Nanobody substitutions against a Clan AA aspartic protease

The target is a Clan AA aspartic protease from Candidatus Gottesmanbacteria, possibly one domain of it.

Target sequence: MIYLSASHHPHAKVHVKFNNTWSTVDCLIDTGFSSGIALPVKYLSLINERAKWRQSFELADGSLVELDVYKLSIRYADKTKIVSAIFSQGKDALLGVEFLDGYSLFLDLKNYKVSLS

Starting nanobody, numbered sequentially along the chain: EVQLVESGGGLVQPGGSLRLSCAASGFTFSNYRMAWFRQAPGKEREGVSGIRISDGSTYYADSVKGRFTISSDNAKNTVYLQMNSLRPEDTAVYYCARTAYPSGYRSPYIIFAYWGKGTLVTVSS

Predicted complex (target, then binder):
Amino acid sequence: MIYLSASHHPHAKVHVKFNNTWSTVDCLIDTGFSSGIALPVKYLSLINERAKWRQSFELADGSLVELDVYKLSIRYADKTKIVSAIFSQGKDALLGVEFLDGYSLFLDLKNYKVSLS
Amino acid sequence: EVQLVESGGGLVQPGGSLRLSCAASGFTFSNYRMAWFRQAPGKEREGVSGIRISDGSTYYADSVKGRFTISSDNAKNTVYLQMNSLRPEDTAVYYCARTAYPSGYRSPYIIFAYWGKGTLVTVSS
Repeated sequence: MIYLSASHHPHAKVHVKFNNTWSTVDCLIDTGFSSGIALPVKYLSLINERAKWRQSFELADGSLVELDVYKLSIRYADKTKIVSAIFSQGKDALLGVEFLDGYSLFLDLKNYKVSLS
Repeated sequence: EVQLVESGGGLVQPGGSLRLSCAASGFTFSNYRMAWFRQAPGKEREGVSGIRISDGSTYYADSVKGRFTISSDNAKNTVYLQMNSLRPEDTAVYYCARTAYPSGYRSPYIIFAYWGKGTLVTVSS
């Protein structure tokens, strides 16, 4: 399911595979985020996977951090993709360009419409 | 093609100074964020200092504040790291890096996608 929040930000509910279980995660769509998904750190205890590599990021305050990168399966509209994932101290899950690649994202703030096909 | 070429590394005594340079090419220099990272033997890579070229705003890791200064020369497409009061724990390979997206993008996580090969700094008696 894809929708605009009360503040008009685009969201998608996707299914993320944690170990052998699929869970629904409500994600903010963030076209400025290069990776596949950023998840609140509370989800880290649900996976058995080891980190695949580390990556360097600039945070919103300009600080520089190194974060572990994982590979996770995400399902949306009966399609499954394996994407890069990071775990963060933030409360929001983010869906990034690596996931969105291959879809058409339509956002109409004049008519309050959003779609991901 | 994006290229980042570091220079200025070498052997220096504790308390000494070095200036590192990062020559950048293949992109519109003023649009991006640049940073220095370092990696000491057996240690994880860590962020040292960053600069947003468009407005000159800077970031410094706590371990280098007051000793290191990041700057840029936009006419030469070059970022500098002036390192003063060097300590043995500053010994590392220093890498120049550029963000994936221009400064106008807002995201809580902006990846550093382009990297130089590094320049070695050794602080030793």

All structures and changes in binding described here are computed predictions, not measurements.

1. Tyr109→Phe in CDR3 leaves the modelled interface about as good as before. Tyrosine sits among target Phe33, Phe57, Leu59, Leu67, Ile86 and Leu94 and hydrogen-bonds to Ser88. Phenylalanine gives up that bond, keeps the packing and adds target Ala38, suggesting that the ring matters more than the hydroxyl. The starting design remains the template.

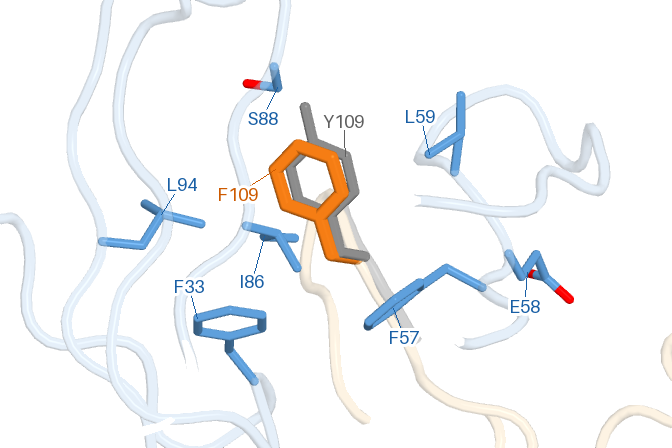
Tyr109→Phe near target Phe33, Phe57 and Ser88, with the old side chain gray, the new one orange and target residues blue. Each close-up shows one of several predicted models, with close polar atoms joined by dashes; the text goes by what most predictions agree on, which may be fewer bonds.

2. With Pro108→Asn in CDR3, predicted binding is essentially unchanged. Proline rests against target Leu94, whereas asparagine lies against Leu59 and Ala60 and hydrogen-bonds to the Ala60 backbone. Binder Tyr109 meanwhile trades its bond to target Ser88 for a backbone bond with Glu58. Gains and losses seem to cancel, and proline stays.

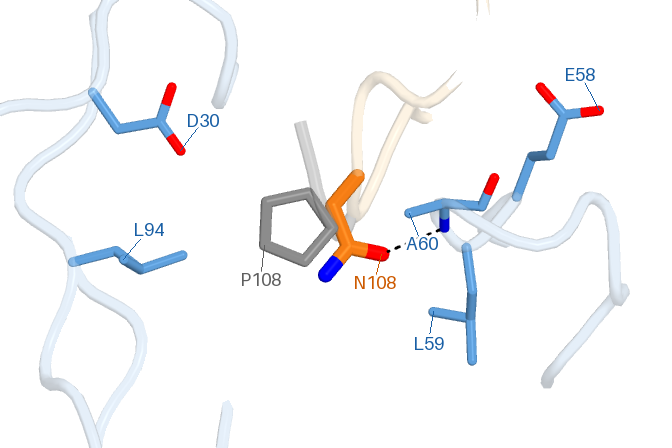
Pro108→Asn beside target Leu59, Ala60 and Leu94.

3. Ala100→Ile in CDR3 makes no clear difference to the modelled interface. Both residues only graze target Ser34, so the extra hydrophobic bulk apparently finds nothing to bury against. The template keeps alanine.

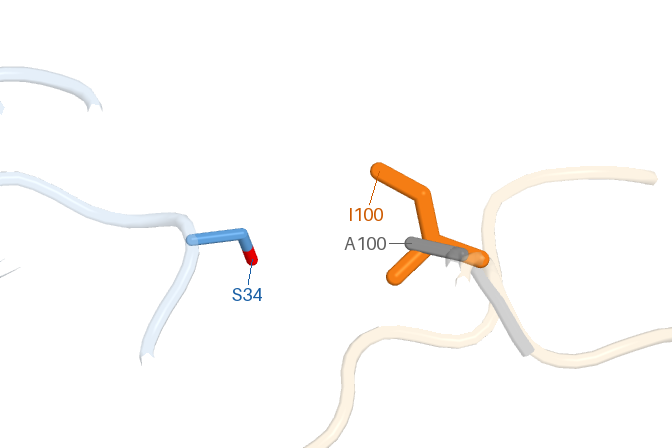
Ala100→Ile near target Ser34.

4. Ile111→Pro in CDR3 is expected to give a stronger binder. Both side chains contact target Gln55 and Phe57, but neighbouring binder Phe112 gains a backbone hydrogen bond to Gln55. Binder Arg45 and Ser107 lose their packing against target Glu66 and Gly32, respectively. Proline restricts the backbone and may hold the loop in a shape that suits the target strand. This variant becomes the template.

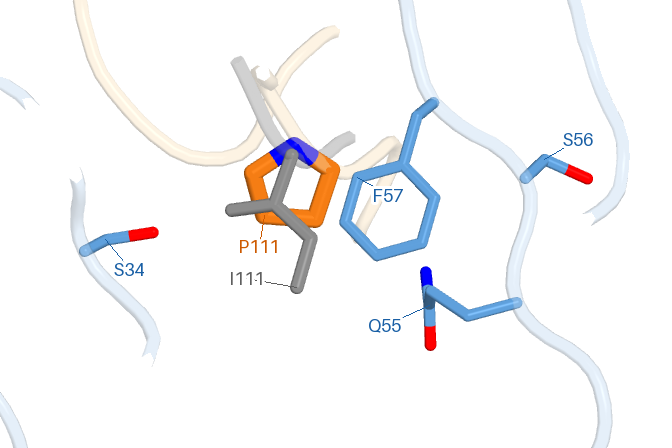
Ile111→Pro alongside target Gln55, Ser56 and Phe57.

5. After Ser107→Asp in CDR3, the modelled interface improves. The template's serine only brushes target Gly32, Leu59 and Ala60. Aspartate settles against Gly32 and Phe33 and hydrogen-bonds to both the backbone and side chain of Ser34. A carboxylate can accept bonds from an amide and a hydroxyl at once, which plausibly anchors it to this target loop. Asp107 is carried forward.

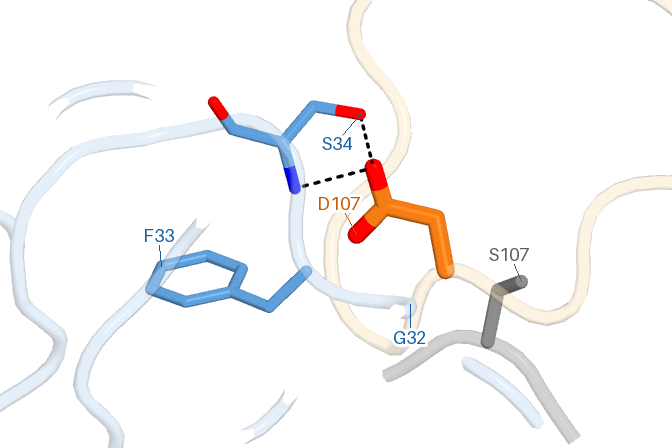
Ser107→Asp at target Gly32, Phe33 and Ser34.

6. Phe112→Gly in CDR3 is expected to make a much weaker binder, and no reliable binding pose emerges. Phenylalanine covers target Ser56, Phe57, Glu58 and Leu64 while its backbone bonds to Gln55 and Ser56. Glycine removes the ring and adds flexibility, probably undermining both roles. The template is retained.

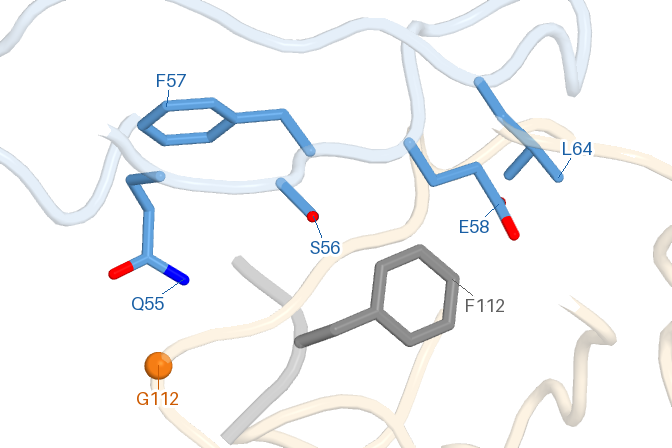
Phe112→Gly laid onto the template's pose, with target Gln55 to Glu58 and Leu64.

7. Arg33→Lys in CDR1 leaves the modelled interface at about the same level. Lysine preserves the packing and salt bridge with target Glu58 and adds a hydrogen bond to the Gly62 backbone, while binder Glu44 loses packing against target Arg54. Either positive side chain appears to serve, and arginine stays.

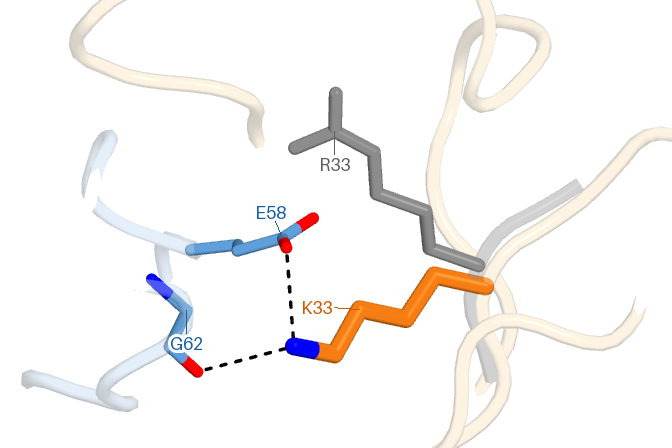
Arg33→Lys near target Glu58 and Gly62.

8. With Arg33→Ala + Thr99→Met + Ile110→Phe, the modelled interface deteriorates sharply, leaving no dependable pose. In the template, all three meet target Glu58: Arg33 through a salt bridge, CDR3 Thr99 through a glancing contact, and CDR3 Ile110 through a backbone hydrogen bond. Alanine cannot pair with the charge, and the two bulkier residues might crowd the site, but their effects cannot be separated. None is kept.

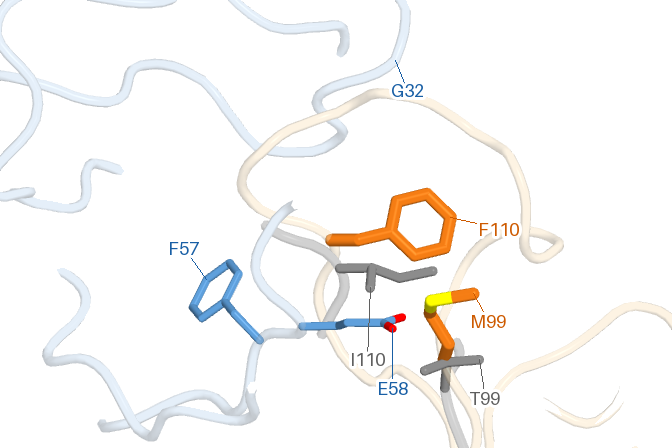
Ile110→Phe and Thr99→Met near target Gly32, Phe57 and Glu58.

9. Arg106→His + Tyr109→Phe + Ile110→Thr, all in CDR3, is expected to yield a stronger binder. Histidine, like arginine, hardly reaches target Gly32, and threonine keeps the backbone bond with Glu58. The template's Tyr109 no longer hydrogen-bonds to target Ser88, and phenylalanine adds packing there while keeping the hydrophobic contacts. These small shifts do not clearly explain the gain, and Phe109 alone was neutral in variant 1. All three enter the template.

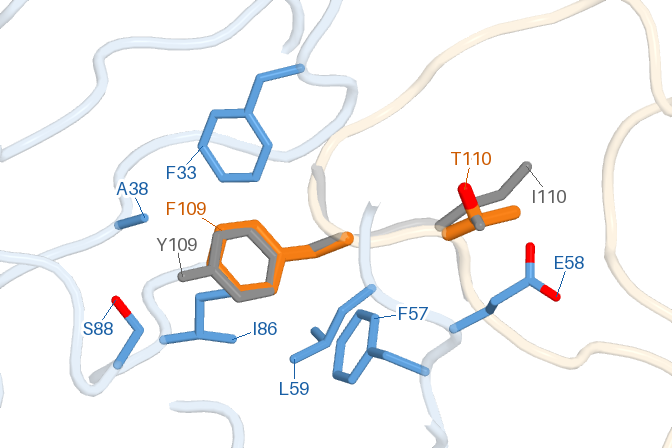
Tyr109→Phe and Ile110→Thr near target Phe33, Phe57, Glu58 and Ser88.

10. Asp107→Ser + Thr110→Val + Pro111→Ile in CDR3 makes the modelled interface deteriorate substantially. Serine bonds to target Asp30 in place of aspartate's bonds to Ser34. Valine keeps the backbone bond with target Glu58 and isoleucine still contacts Gln55 and Phe57, but binder Phe112 loses its bond to Gln55, and nearby packing rearranges. Reversing two individually helpful substitutions is the likely cause, though valine's share is unknown. The template stands.

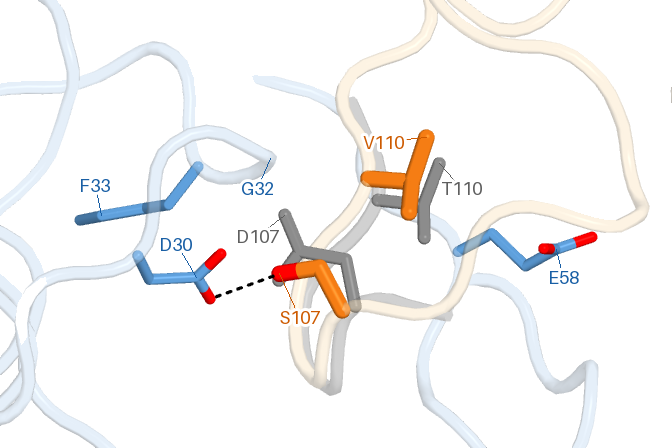
Asp107→Ser and Thr110→Val near target Asp30, Gly32, Phe33 and Glu58, with the template laid onto the new pose.

11. Tyr59→Thr + His106→Leu + Pro108→Glu is expected to be a far weaker binder. In CDR2, tyrosine spans target Gly62, Ser63 and Leu64, while threonine reaches only Gly62, bonding to its backbone. Leu106 remains as peripheral as histidine. Glu108 keeps proline's contact with target Phe33 and adds others, including a backbone bond with Gly32, but places its negative charge beside Asp30. Repulsion and lost aromatic packing could both contribute. The variant is dropped.

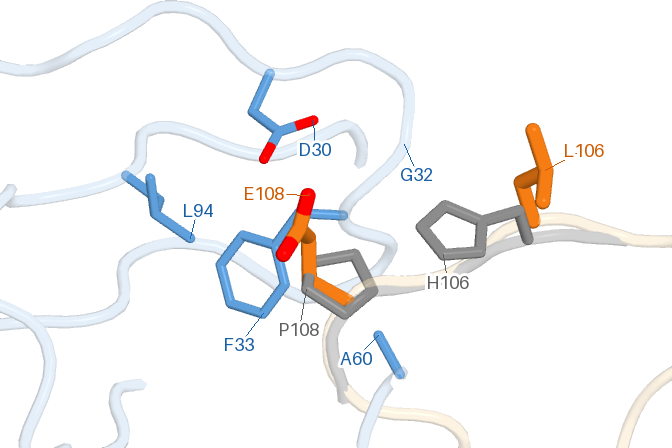
Pro108→Glu and His106→Leu near target Asp30, Gly32, Phe33 and Leu94.

12. Tyr101→His in CDR3 has little effect on predicted binding. Tyrosine lies against target Ser34, which the smaller histidine scarcely reaches, so that contact probably contributes little. Tyrosine stays in the template.

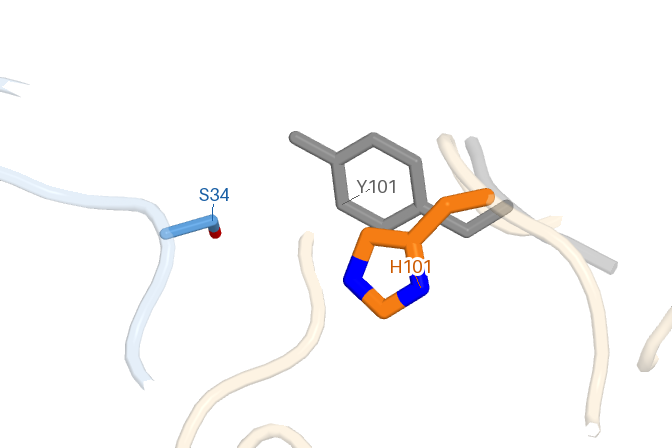
Tyr101→His next to target Ser34.

13. The modelled interface holds steady with Tyr105→His in CDR3. Tyrosine only skims target Gly32 and histidine makes no persistent contact, although binder Pro108 picks up target Leu94. Position 105 seems to lie outside the working interface, and the template is unchanged.

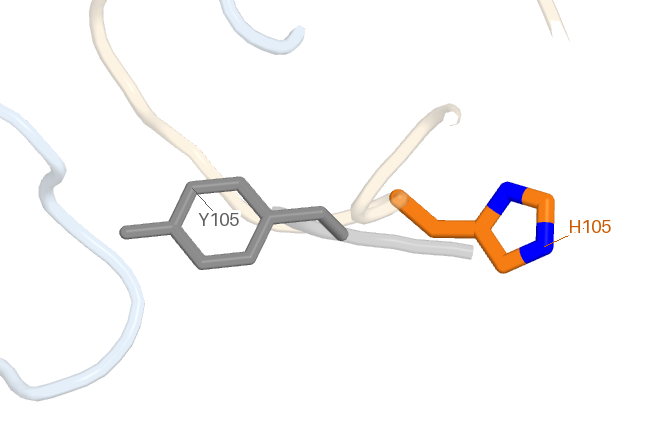
Tyr105→His with the template laid onto the new pose and no target residue close enough to draw.

14. Under Pro108→Phe + Phe109→Ile + Phe112→Ser in CDR3, the modelled interface deteriorates severely, with no trustworthy pose. The template's Pro108 touches target Phe33, Phe109 fills the hydrophobic patch around Phe57, and Phe112 covers Ser56 to Glu58 and Leu64. Losing the ring at 112 may be enough, given variant 6, so the other two substitutions cannot be judged individually. All are discarded.

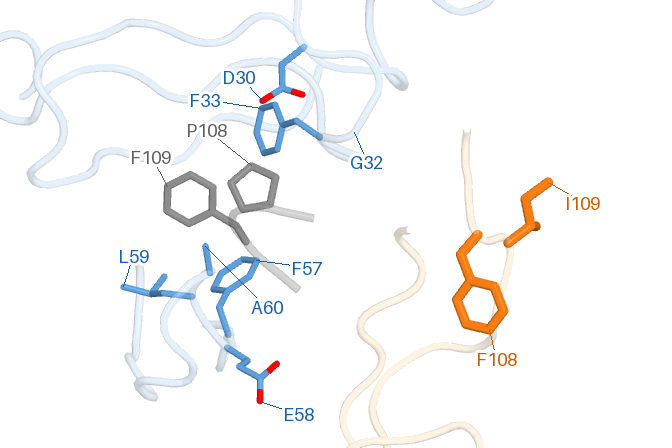
Phe109→Ile and Pro108→Phe laid onto the template's pose, near target Phe33, Phe57 and Leu59.

15. Arg33→Gln + Tyr101→Arg + Pro111→Leu is expected to produce a markedly weaker binder. Neutral glutamine loses the salt bridge to target Glu58, and Arg101 swaps packing on target Ser34 for a hydrogen bond. Leucine keeps proline's contacts, but binder Phe112 again loses its bond to target Gln55, as it did with isoleucine at 111. The missing charge and missing proline are both plausible causes. The template is kept.

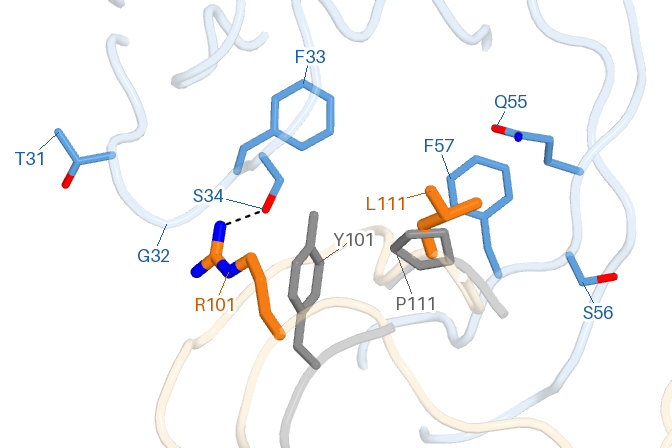
Pro111→Leu and Tyr101→Arg near target Ser34, Gln55 and Phe57.

The best design is variant 9, which carries Arg106→His + Ser107→Asp + Tyr109→Phe + Ile110→Thr + Ile111→Pro. It has a confidently modelled interface and is expected to be a much stronger binder than the starting nanobody.

Final sequence: EVQLVESGGGLVQPGGSLRLSCAASGFTFSNYRMAWFRQAPGKEREGVSGIRISDGSTYYADSVKGRFTISSDNAKNTVYLQMNSLRPEDTAVYYCARTAYPSGYHDPFTPFAYWGKGTLVTVSS

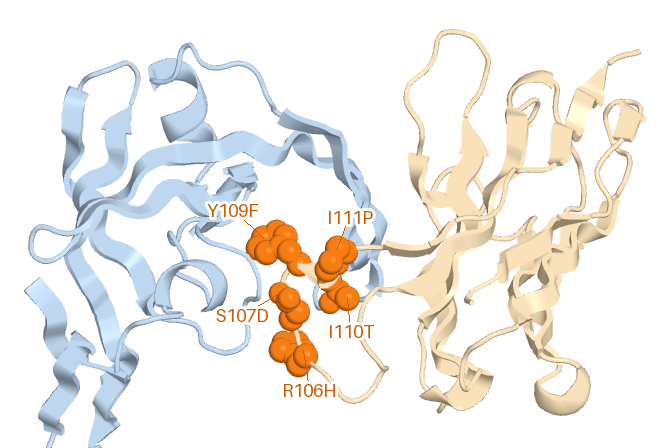
The final complex, with the target pale blue, the binder pale orange and side chains that differ from the start as orange spheres.

For this target, the predictions favor a CDR3 whose backbone bonds to the Gln55 to Glu58 strand through binder positions 110 and 112, with proline between them. They favor phenylalanine at 112, an aromatic ring at 109 in the target's Phe33, Phe57 and Leu59 patch, and aspartate at 107 to engage target Ser34. Outside CDR3, they favor arginine or lysine at 33, opposite target Glu58. Binder Tyr59 packs on target Gly62 to Leu64, and framework Glu44 and Arg45 pair with target Arg54 and Glu66, though none of these was tested alone.

Binder positions 100, 101 and 105 tolerate the single substitutions tried but gain nothing. The clearest thing to avoid is stripping the ring from 112. On the less direct evidence of combined substitutions, the predictions also disfavor neutralizing 33, shrinking Tyr59, replacing Pro111 and placing an acid at 108 beside target Asp30.